User: The target is a 2'-5' RNA ligase family protein from Bacteria candidate phyla.

Target sequence: MAFAVELALDRESAGAVRALWRRMAEAGIRFMAESGAGPHLSLAIWDRLSIEHAIAEVTTLAAATPPVPVTFTEVRAFGAEVVYLACEPSSRLVELQRLVQARFASFGDGPWEHYKPTAWVPHCTLAMDLGPATAATALAVAATLPLPLSSRLDRMAVVQFRPVRERYSQPLSGR

Starting nanobody, numbered sequentially along the chain: QVQLQESGGGLVQPGGSLRLSCAASGTGASLILSGWYRQAPGKERELVASIFGSTYTIYAESVEGRFTISRDNVKNTLYLQMNSLKPEDTAMYYCRDDYSASWGQGTQVTVSS

Predicted structure:
């Protein structure tokens, strides 16, 4: 079981991503459509996390953070296994990710190495659990999403996965 | 439940090479986000190398340029090629699968003249 701090895509852009997940599933690539997750961008992931401290800190951070504009400009892949929407992160998004790392430093066991600030690649997952044949299919389906896709990341959440369960969520309501 | 089994450790002279393998089995074993860690006597476990997919890799500074992490998704196996080994590379080496939070039991690497 692991825990993420995530930023949710706004309703409109999330709808576009969910529609794409559905098209993936129609092509036999069902992981995201069946995961129970909403479209999101993960800031960090921990093996263990104090949920009580995480909830308190997300409450504070969300109240101080305005919605974060992001533009997803291309489809990329981590090898042949994960297809994702890529963005160039704003300084605001990079600083928020760094701030979450600093504020959560004592709350758990982590973050995972690829989510440490120096290694982090911001992304919205379109398909996972792929092999060479299904990766080609996933890329073809992903190409049906009109790009660029603009979003406002407008909620911060603590999400458990395996299984996926949103433990806490707050709107980004800062000025 | 995910099971990880490391192999390929042993005794090697300084400057030598070893290739470690980590075979993953069981429900949920993917190694899509996975890595090698090591623990020397009296020290804390530390990252050696991590890989996301088959192309995005991170290395500890002390091993960069000498070690190469790789993954075979057909065999569901993670590898660590270790070249130009030094005595300070002596440790128990562990495989980890991040998504399952699973660790192997370890394989010993000893570099001595």
């Amino acid at each position: 079981m692991a825990f993420a701090v995530e930023l949710a895509l706004d309703r409109e852009s999330a709808g576009a991503v969910r529609a794409l997940w559905r098209r993936m599933a129609e092509a036999g690539i069902r992981f995201m459509a069946e995961s129970g997750a909403g479209p999101h961008l993960s800031l960090a992931i921990w093996d263990r996390l104090s949920i009580e401290h995480a909830i308190a800190e997300v409450t504070t951070l969300a109240a101080a953070t305005p919605p974060v504009p992001v533009t997803f400009t291309e489809v990329r892949a981590f090898g042949a296994e994960v297809v994702y929407l890529a963005c160039e992160p704003s300084s605001r998004l990079v600083e928020l990710q760094r701030l979450v790392q600093a504020r959560f430093a004592s709350f758990g066991d982590g973050p995972w190495e690829h989510y440490k600030p120096t290694a982090w690649v911001p992304h919205c997952t379109l398909a996972m659990d792929l092999g060479p044949a299904t990766a080609a299919t996933a890329l073809a389906v992903a190409a049906t999403l009109p790009l660029p896709l603009s979003s406002r990341l407008d909620r911060m959440a603590v999400v458990q996965f395996r299984p996926v369960r949103e433990r806490y969520s707050q709107p980004l309501s800062g000025r | 439940q995910v099971q990880l089994q490391e192999s390929g450790g042993g005794l090697v002279q300084p400057g030598g090479s070893l290739r470690l393998s980590c075979a993953a089995s069981g429900t949920g074993a993917s190694l899509i986000l996975s890595g090698w860690y090591r623990q020397a006597p009296g020290k804390e476990r530390e990252l050696v190398a991590s890989i996301f997919g088959s192309t995005y890799t991170i290395y500890a500074e002390s091993v960069e340029g000498r070690f190469t992490i790789s993954r075979d998704n057909v065999k569901n196996t993670l590898y660590l090629q270790m070249n130009s080994l030094k005595p300070e590379d002596t440790a128990m080496y562990y495989c980890r699968d991040d998504y399952s939070a699973s660790w192997g039991q370890g394989t010993q690497v000893t570099v001595s003249s």

All structures and effects on binding here are computed from a model's assessment of the interface, not measured. What happens with Tyr56Gly and Ile58Val in CDR2, plus Asp98Glu in CDR3?

Model: Predicted affinity falls sharply, so the starting design remains the reference. Binder Tyr56 lies against target Phe78, His114, Ala119 and Val121 and hydrogen-bonds to the Ala119 backbone. Binder Ile58 touches target Glu113, His114 and Ala119, while Asp98 meets target Trp112. The variant has no reliable pose, plausibly because glycine leaves the tyrosine's patch uncovered, though the edits are not separated.

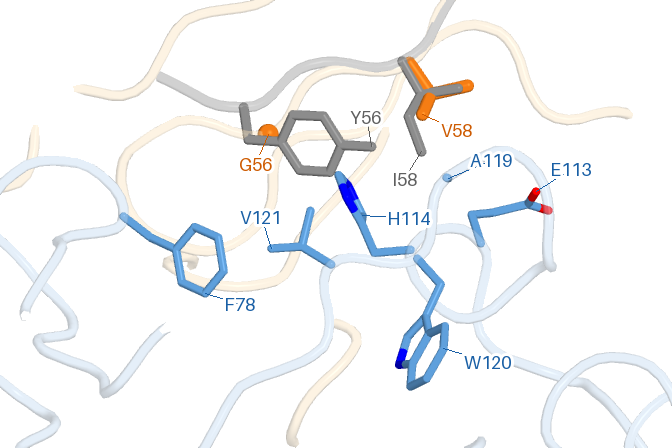
Tyr56Gly and Ile58Val on the earlier pose near target Phe78 and His114, with old side chains gray, new ones orange and target residues blue. These views use one predicted model apiece and draw its polar contacts as dashes; the text follows the consensus of the predictions, so the two can differ.

User: What about Leu33Glu in CDR1, Gly53Ala in CDR2 and Asp98Arg?

Model: Predicted affinity increases, and this variant becomes the reference. Glu33 keeps leucine's contacts with target Trp112 and His114 and adds a hydrogen bond to the histidine. Ala53 rests on target Phe78, which glycine only grazes. Arg98 stays against target Trp112 and forms salt bridges with target Asp47 and Glu113. A positive charge may suit that acidic pair, but no edit earns the credit alone.

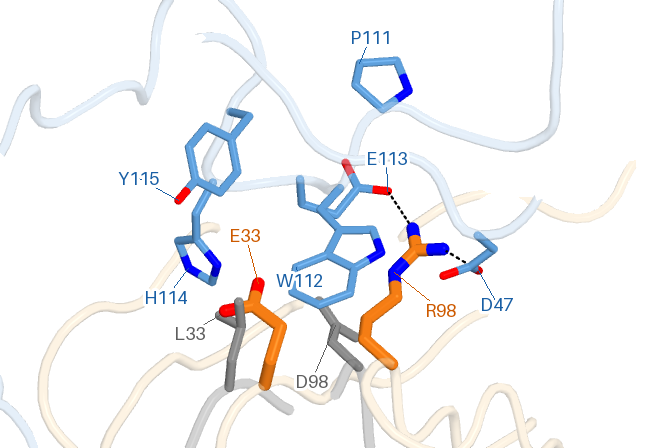
Asp98Arg and Leu33Glu beside target Asp47, Trp112, Glu113 and His114.

User: And Thr55Val in CDR2, with Tyr56Arg and Arg98His?

Model: The modelled interface improves, and all three edits carry forward. Val55 gives up a hydrogen bond to the target Gly79 backbone but adds nonpolar contact with target Phe78. Arg56 reproduces tyrosine's contacts with target Phe78, His114, Val121 and the Ala119 backbone, probably because it too pairs a long carbon body with a hydrogen-bond donor. His98 trades the salt bridges for a hydrogen bond and packing with target Asp47.

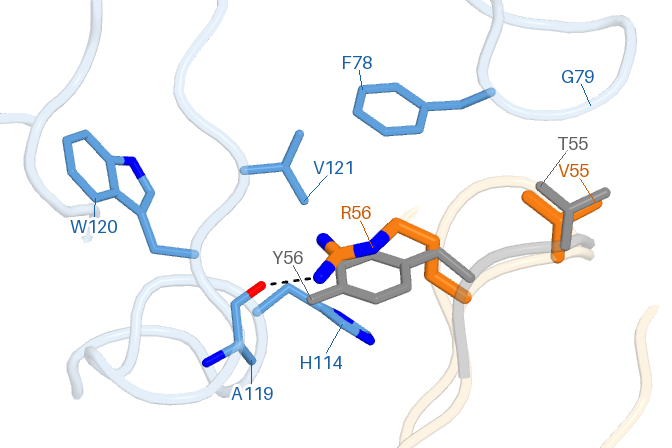
Tyr56Arg and Thr55Val near target Phe78, Gly79, His114 and Ala119.

User: How do Gly28Phe in CDR1 and Tyr99Phe in CDR3 fare?

Model: Predicted affinity is essentially unchanged, and the reference stays. Phe28 gains packing and a backbone hydrogen bond with target Arg162. Phe99 retains target Trp112 and Arg162 and adds Phe161, suggesting that the tyrosine hydroxyl is dispensable.

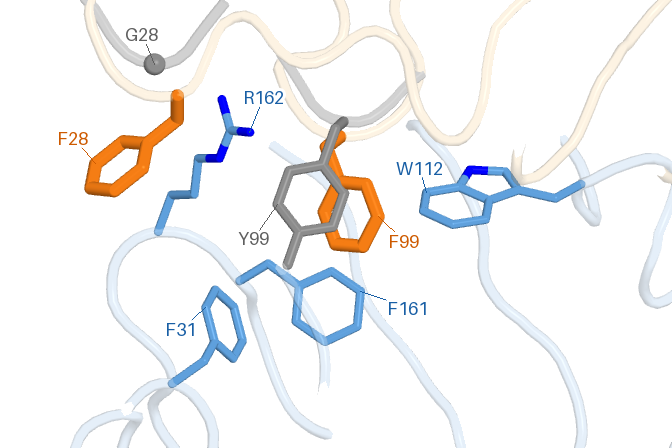
Tyr99Phe and Gly28Phe with target Trp112, Phe161 and Arg162.

User: What if Gly28Phe and Tyr99Phe come with His98Arg?

Model: That variant is disfavored by the calculation and is dropped. Arg98 regains salt bridges to target Asp47 and Glu113, while Phe28 only brushes target Arg162 and Phe99 lacks the contact with target Phe161. Only His98Arg distinguishes it from the previous variant, so arginine appears costly in this setting despite the charge pairing.

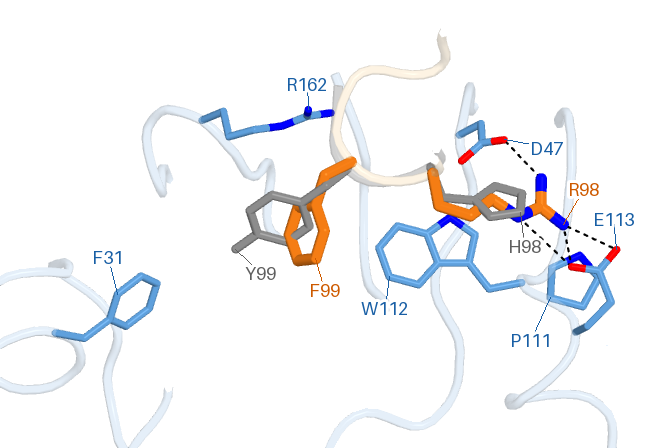
His98Arg and Tyr99Phe near target Asp47, Trp112, Glu113 and Arg162.

User: What about Ile32Tyr in CDR1, Arg56Ser, and Arg96Asn in CDR3?

Model: Predicted affinity decreases greatly, leaving the reference in place. Tyr32 keeps target Glu81 and adds Met128. Ser56 hydrogen-bonds to target His114 but loses Phe78, Val121 and the Ala119 backbone, and neutral Asn96 loses the salt bridge to target Asp47. Either shortened side chain could explain the decline.

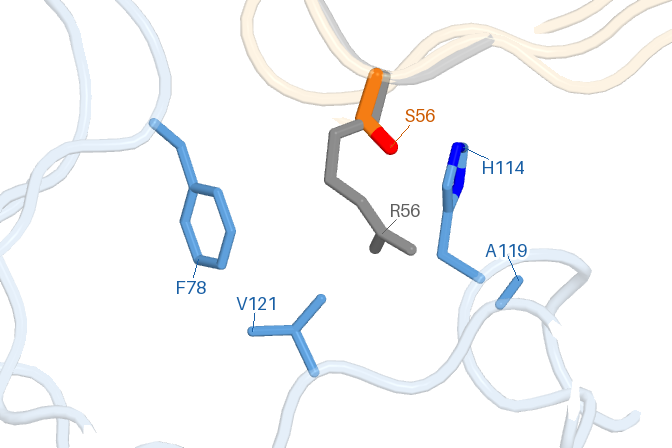
Arg56Ser beside target Phe78, His114, Ala119 and Val121.

User: And Arg56Ser with Tyr99His and Ala101Leu in CDR3?

Model: The modelled interface deteriorates severely, and nothing is kept. The variant cannot be placed with confidence. Serine lacks arginine's reach, histidine offers a smaller, more polar ring to target Trp112 and Arg162, and leucine adds bulk where alanine skims target Met1. Their separate effects are unknown.

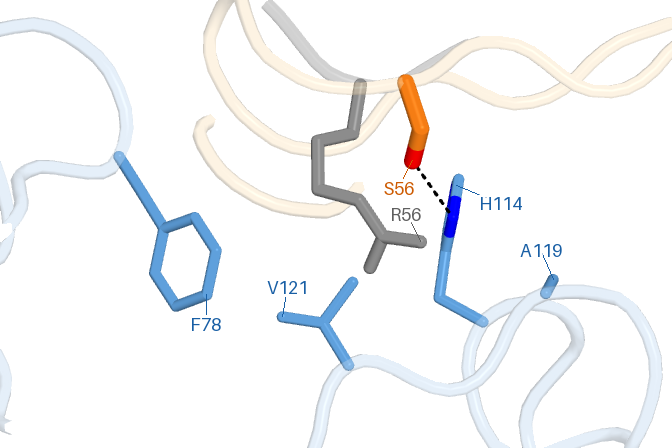
Arg56Ser with target Phe78, His114 and Ala119.

User: What do Glu33Thr and, in CDR2, Phe52Thr do?

Model: They are strongly disfavored by the calculation, so the reference holds. There, Glu33 hydrogen-bonds to target His114, and Phe52 sits against target Phe78 and His114. No dependable pose emerges for the variant. Small threonine probably cannot replace a ring packed against other rings, although the edit at 33 may contribute.

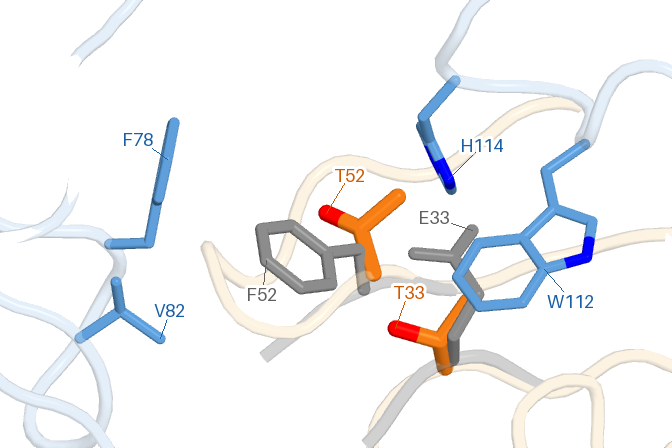
Glu33Thr and Phe52Thr laid onto the earlier pose near target Phe78, Trp112 and His114.

User: How about Ala53Asp and Ser54Thr in CDR2, with Tyr99Asn?

Model: Predicted affinity falls steeply, and the edits are discarded. The new contacts are uncertain. In the reference, Ala53 touches target Phe78 and Ser54 lies near target Glu81, so aspartate may bring an unwelcome charge to a nonpolar, acidic neighborhood. Asn99 also removes the ring that meets target Trp112 and Arg162.

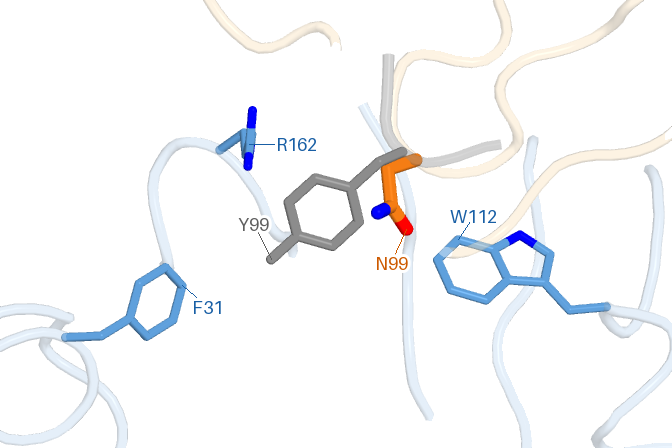
Tyr99Asn laid onto the earlier pose beside target Trp112 and Arg162.

User: What happens with Arg56Tyr, Ile58Val and Tyr99Glu?

Model: The modelled interface deteriorates greatly, and the reference stands. Tyr56 touches target Phe78 and Val121 but lacks the bonds to His114 and Ala119. Val58 keeps target Glu113 and loses His114, while Glu99 keeps target Trp112 and loses Arg162. Since earlier references accommodate Tyr56, the other edits or the combination seem likelier causes.

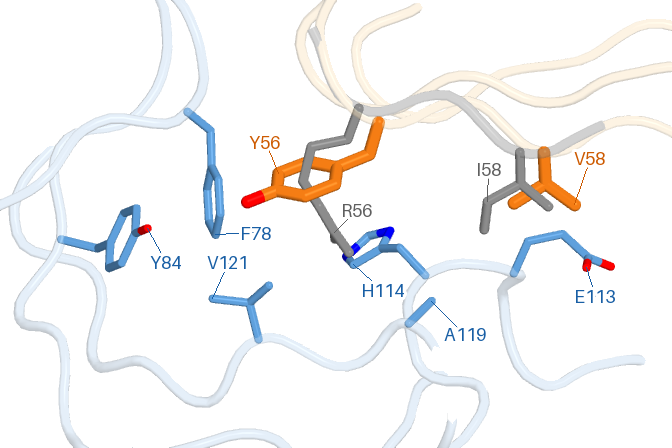
Arg56Tyr and Ile58Val near target Phe78, Glu113, His114 and Val121.

User: And Phe52Leu, Ser54Leu and Arg56Ile, all in CDR2?

Model: Predicted affinity decreases sharply, so none is retained. The model finds no convincing placement. The edits remove the ring against target Phe78 and His114, put a greasy side chain near target Glu81, and eliminate the donor to the target Ala119 backbone. Hydrophobicity alone seems insufficient for this loop.

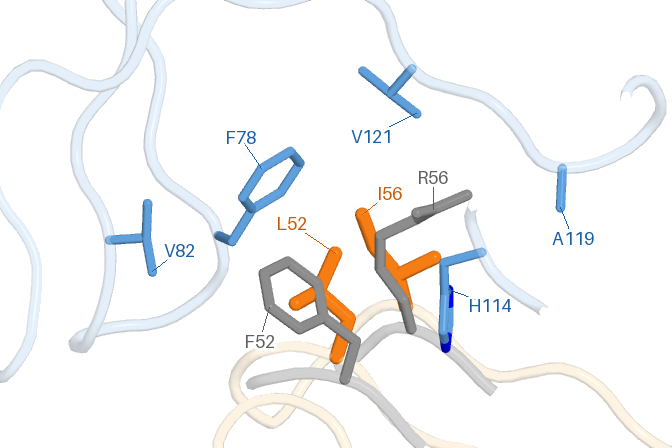
Arg56Ile and Phe52Leu with target Phe78, Val82, His114 and Ala119.

User: What about Ala29Ser in CDR1 with Tyr99Phe?

Model: Predicted affinity stays about level, and the reference is unchanged. Neither residue at 29 contacts the target steadily. Phe99 again keeps target Trp112 and Arg162 and adds Phe161, supporting the idea that the ring matters more than its hydroxyl.

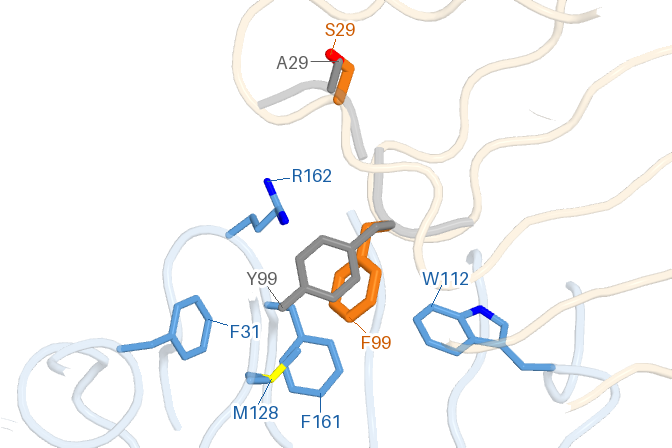
Tyr99Phe and Ala29Ser with target Trp112, Phe161 and Arg162.

User: How do Ile32Lys and Tyr99Ile fare?

Model: The pair is heavily disfavored by the calculation and is set aside. Ile32 rests against target Glu81, so lysine might seem a natural partner, but there is no trustworthy pose to show a salt bridge. Branched isoleucine at 99 may substitute poorly for a flat ring against target Trp112 and Arg162. Either edit could be responsible.

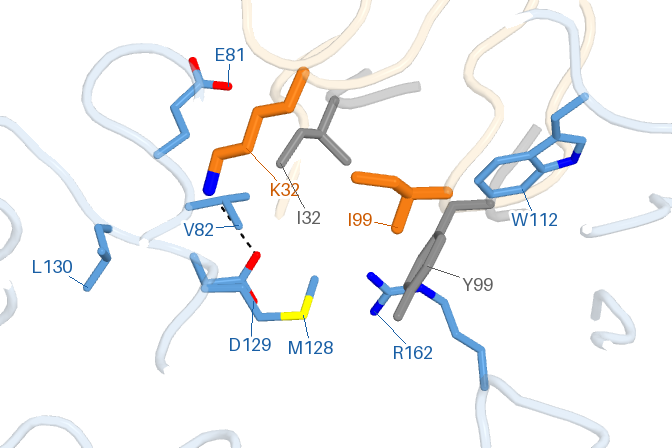
Tyr99Ile and Ile32Lys near target Glu81, Trp112, Met128 and Arg162.

User: What about Ile58Tyr with His98Arg?

Model: Predicted affinity rises, making this the new reference. Tyr58 keeps contact with target Glu113 but loses His114, and Arg98 forms salt bridges to target Asp47 and Glu113. Elsewhere, binder Tyr37 gains a hydrogen bond to target Asp47, binder Ser50 gains one to target Glu113, and binder Phe52 reaches target Val82. Binder Arg56 loses its packing with target Phe78 and its backbone bond to His114. Given its earlier cost, Arg98 apparently depends on the accompanying edits, perhaps through a small shift in the pose.

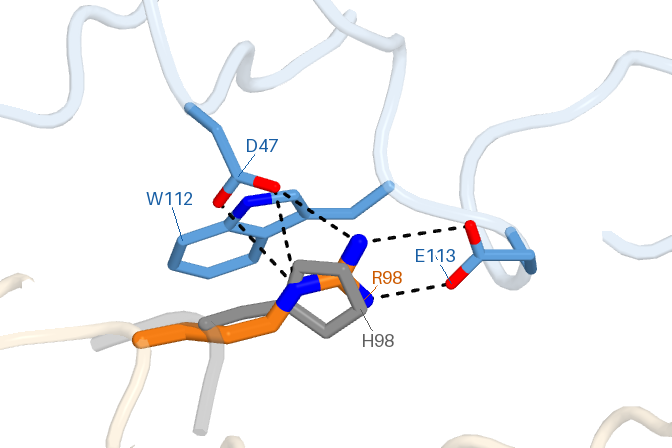
His98Arg beside target Asp47, Trp112 and Glu113.

User: And Arg56Ile with Tyr58His?

Model: The calculation shows no clear preference, so the reference stays. Ile56 exchanges the hydrogen bond to the target Ala119 backbone for contact with target Phe78, and His58 lies against target Glu113 as tyrosine does. Nonpolar packing at 56 may offset the lost bond here.

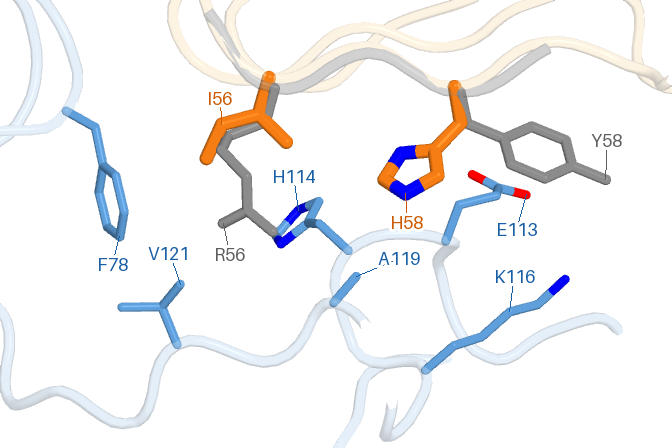
Arg56Ile and Tyr58His near target Phe78, Glu113 and Ala119.

User: What do Ser50Phe and Phe52Tyr in CDR2 do?

Model: Predicted affinity falls a long way, and both are dropped. The variant's pose is unresolved. Phenylalanine at 50 cannot make serine's hydrogen bond to target Glu113 and may crowd the interface. Tyr52 adds a hydroxyl that might fit poorly among target Phe78, Val82 and His114.

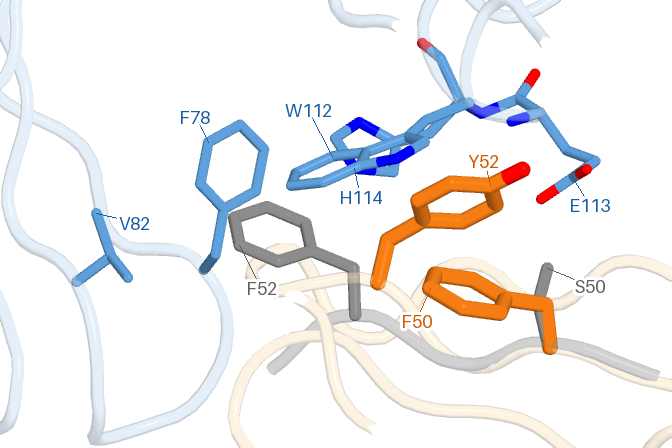
Phe52Tyr and Ser50Phe laid onto the earlier pose near target Phe78, Val82, Glu113 and His114.

User: How about Glu33Ser with Asp97Glu in CDR3?

Model: This variant is favored by the calculation and becomes the reference. Ser33 keeps target Trp112 but gives up packing and a hydrogen bond with His114, while either acid at 97 only grazes target Arg162. Binder Arg56 now lies against target Phe78 and His114, and binder Tyr99 forms a backbone-to-backbone hydrogen bond with target Ala2. The edited residues' own contacts do not explain the gain, though the edits may let other residues settle closer.

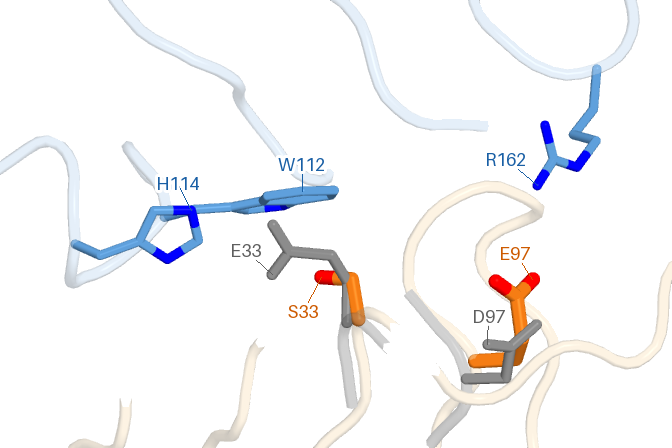
Glu33Ser and Asp97Glu with target Trp112, His114 and Arg162.

User: What happens with Val55Leu, Tyr58Phe and Arg96Phe?

Model: The modelled interface deteriorates sharply, and the reference holds. No reliable pose is available. Phe96 cannot keep the salt bridge to target Asp47, a plausible cause. However, leucine also adds bulk by target Phe78 and Gly79, and position 58 loses its hydroxyl near target Glu113.

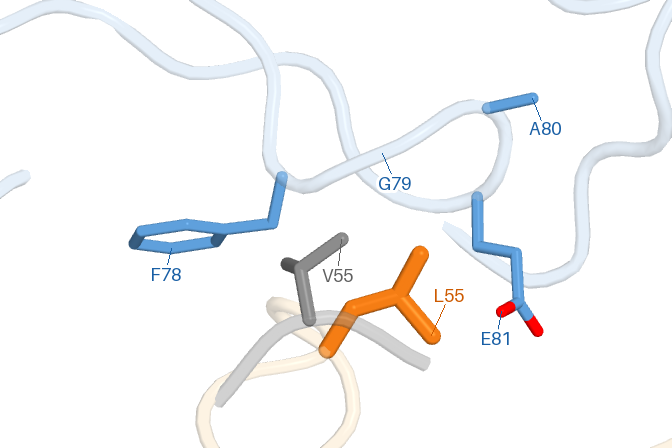
Val55Leu laid onto the earlier pose beside target Phe78, Gly79 and Glu81.

User: Which design comes out best overall?

Model: The reference reached with Glu33Ser and Asp97Glu does, with a confidently modelled interface and predicted affinity far above the start. Relative to the starting nanobody, it carries Leu33Ser, Gly53Ala, Thr55Val, Tyr56Arg, Ile58Tyr, Asp97Glu and Asp98Arg.

Its sequence is: QVQLQESGGGLVQPGGSLRLSCAASGTGASLISSGWYRQAPGKERELVASIFASVRTYYAESVEGRFTISRDNVKNTLYLQMNSLKPEDTAMYYCRERYSASWGQGTQVTVSS

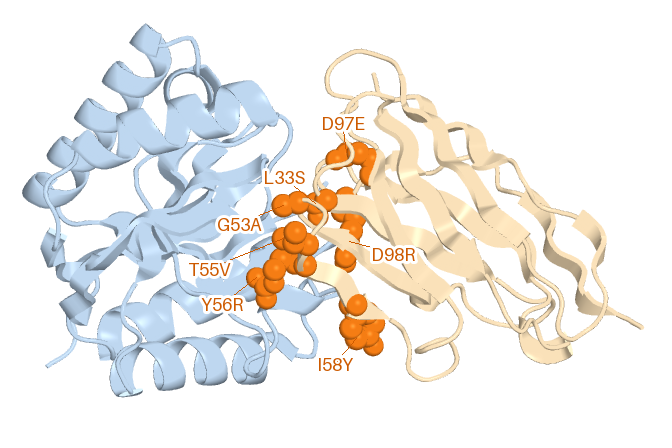
The whole final complex, with the target pale blue, the binder pale orange and side chains that differ from the start as orange spheres.

User: What does this target want from a binder?

Model: The predictions favor a CDR2 that covers target Phe78 and its surroundings, using phenylalanine at 52, compact nonpolar residues at 53 and 55, and a substantial side chain at 56. Arginine, tyrosine and isoleucine each serve at 56 in some settings.

They also favor complementing the target's acids. Binder Arg96 pairs with target Asp47, while binder Ser50 and a ring at 58 meet target Glu113. Binder Arg98 reaches both acids, though its value depends on context. Around target Trp112, the preference is for tyrosine or phenylalanine at binder position 99, with serine sufficient at 33.

Disfavored variants include those with glycine or serine at 56, replacements for Phe52, Arg96 or Ile32, bulk at 50, an acid at 53, or polar or aliphatic substitutes for the ring at 99. Those warnings are inferences from combined edits, and they are firmest where the pattern recurs.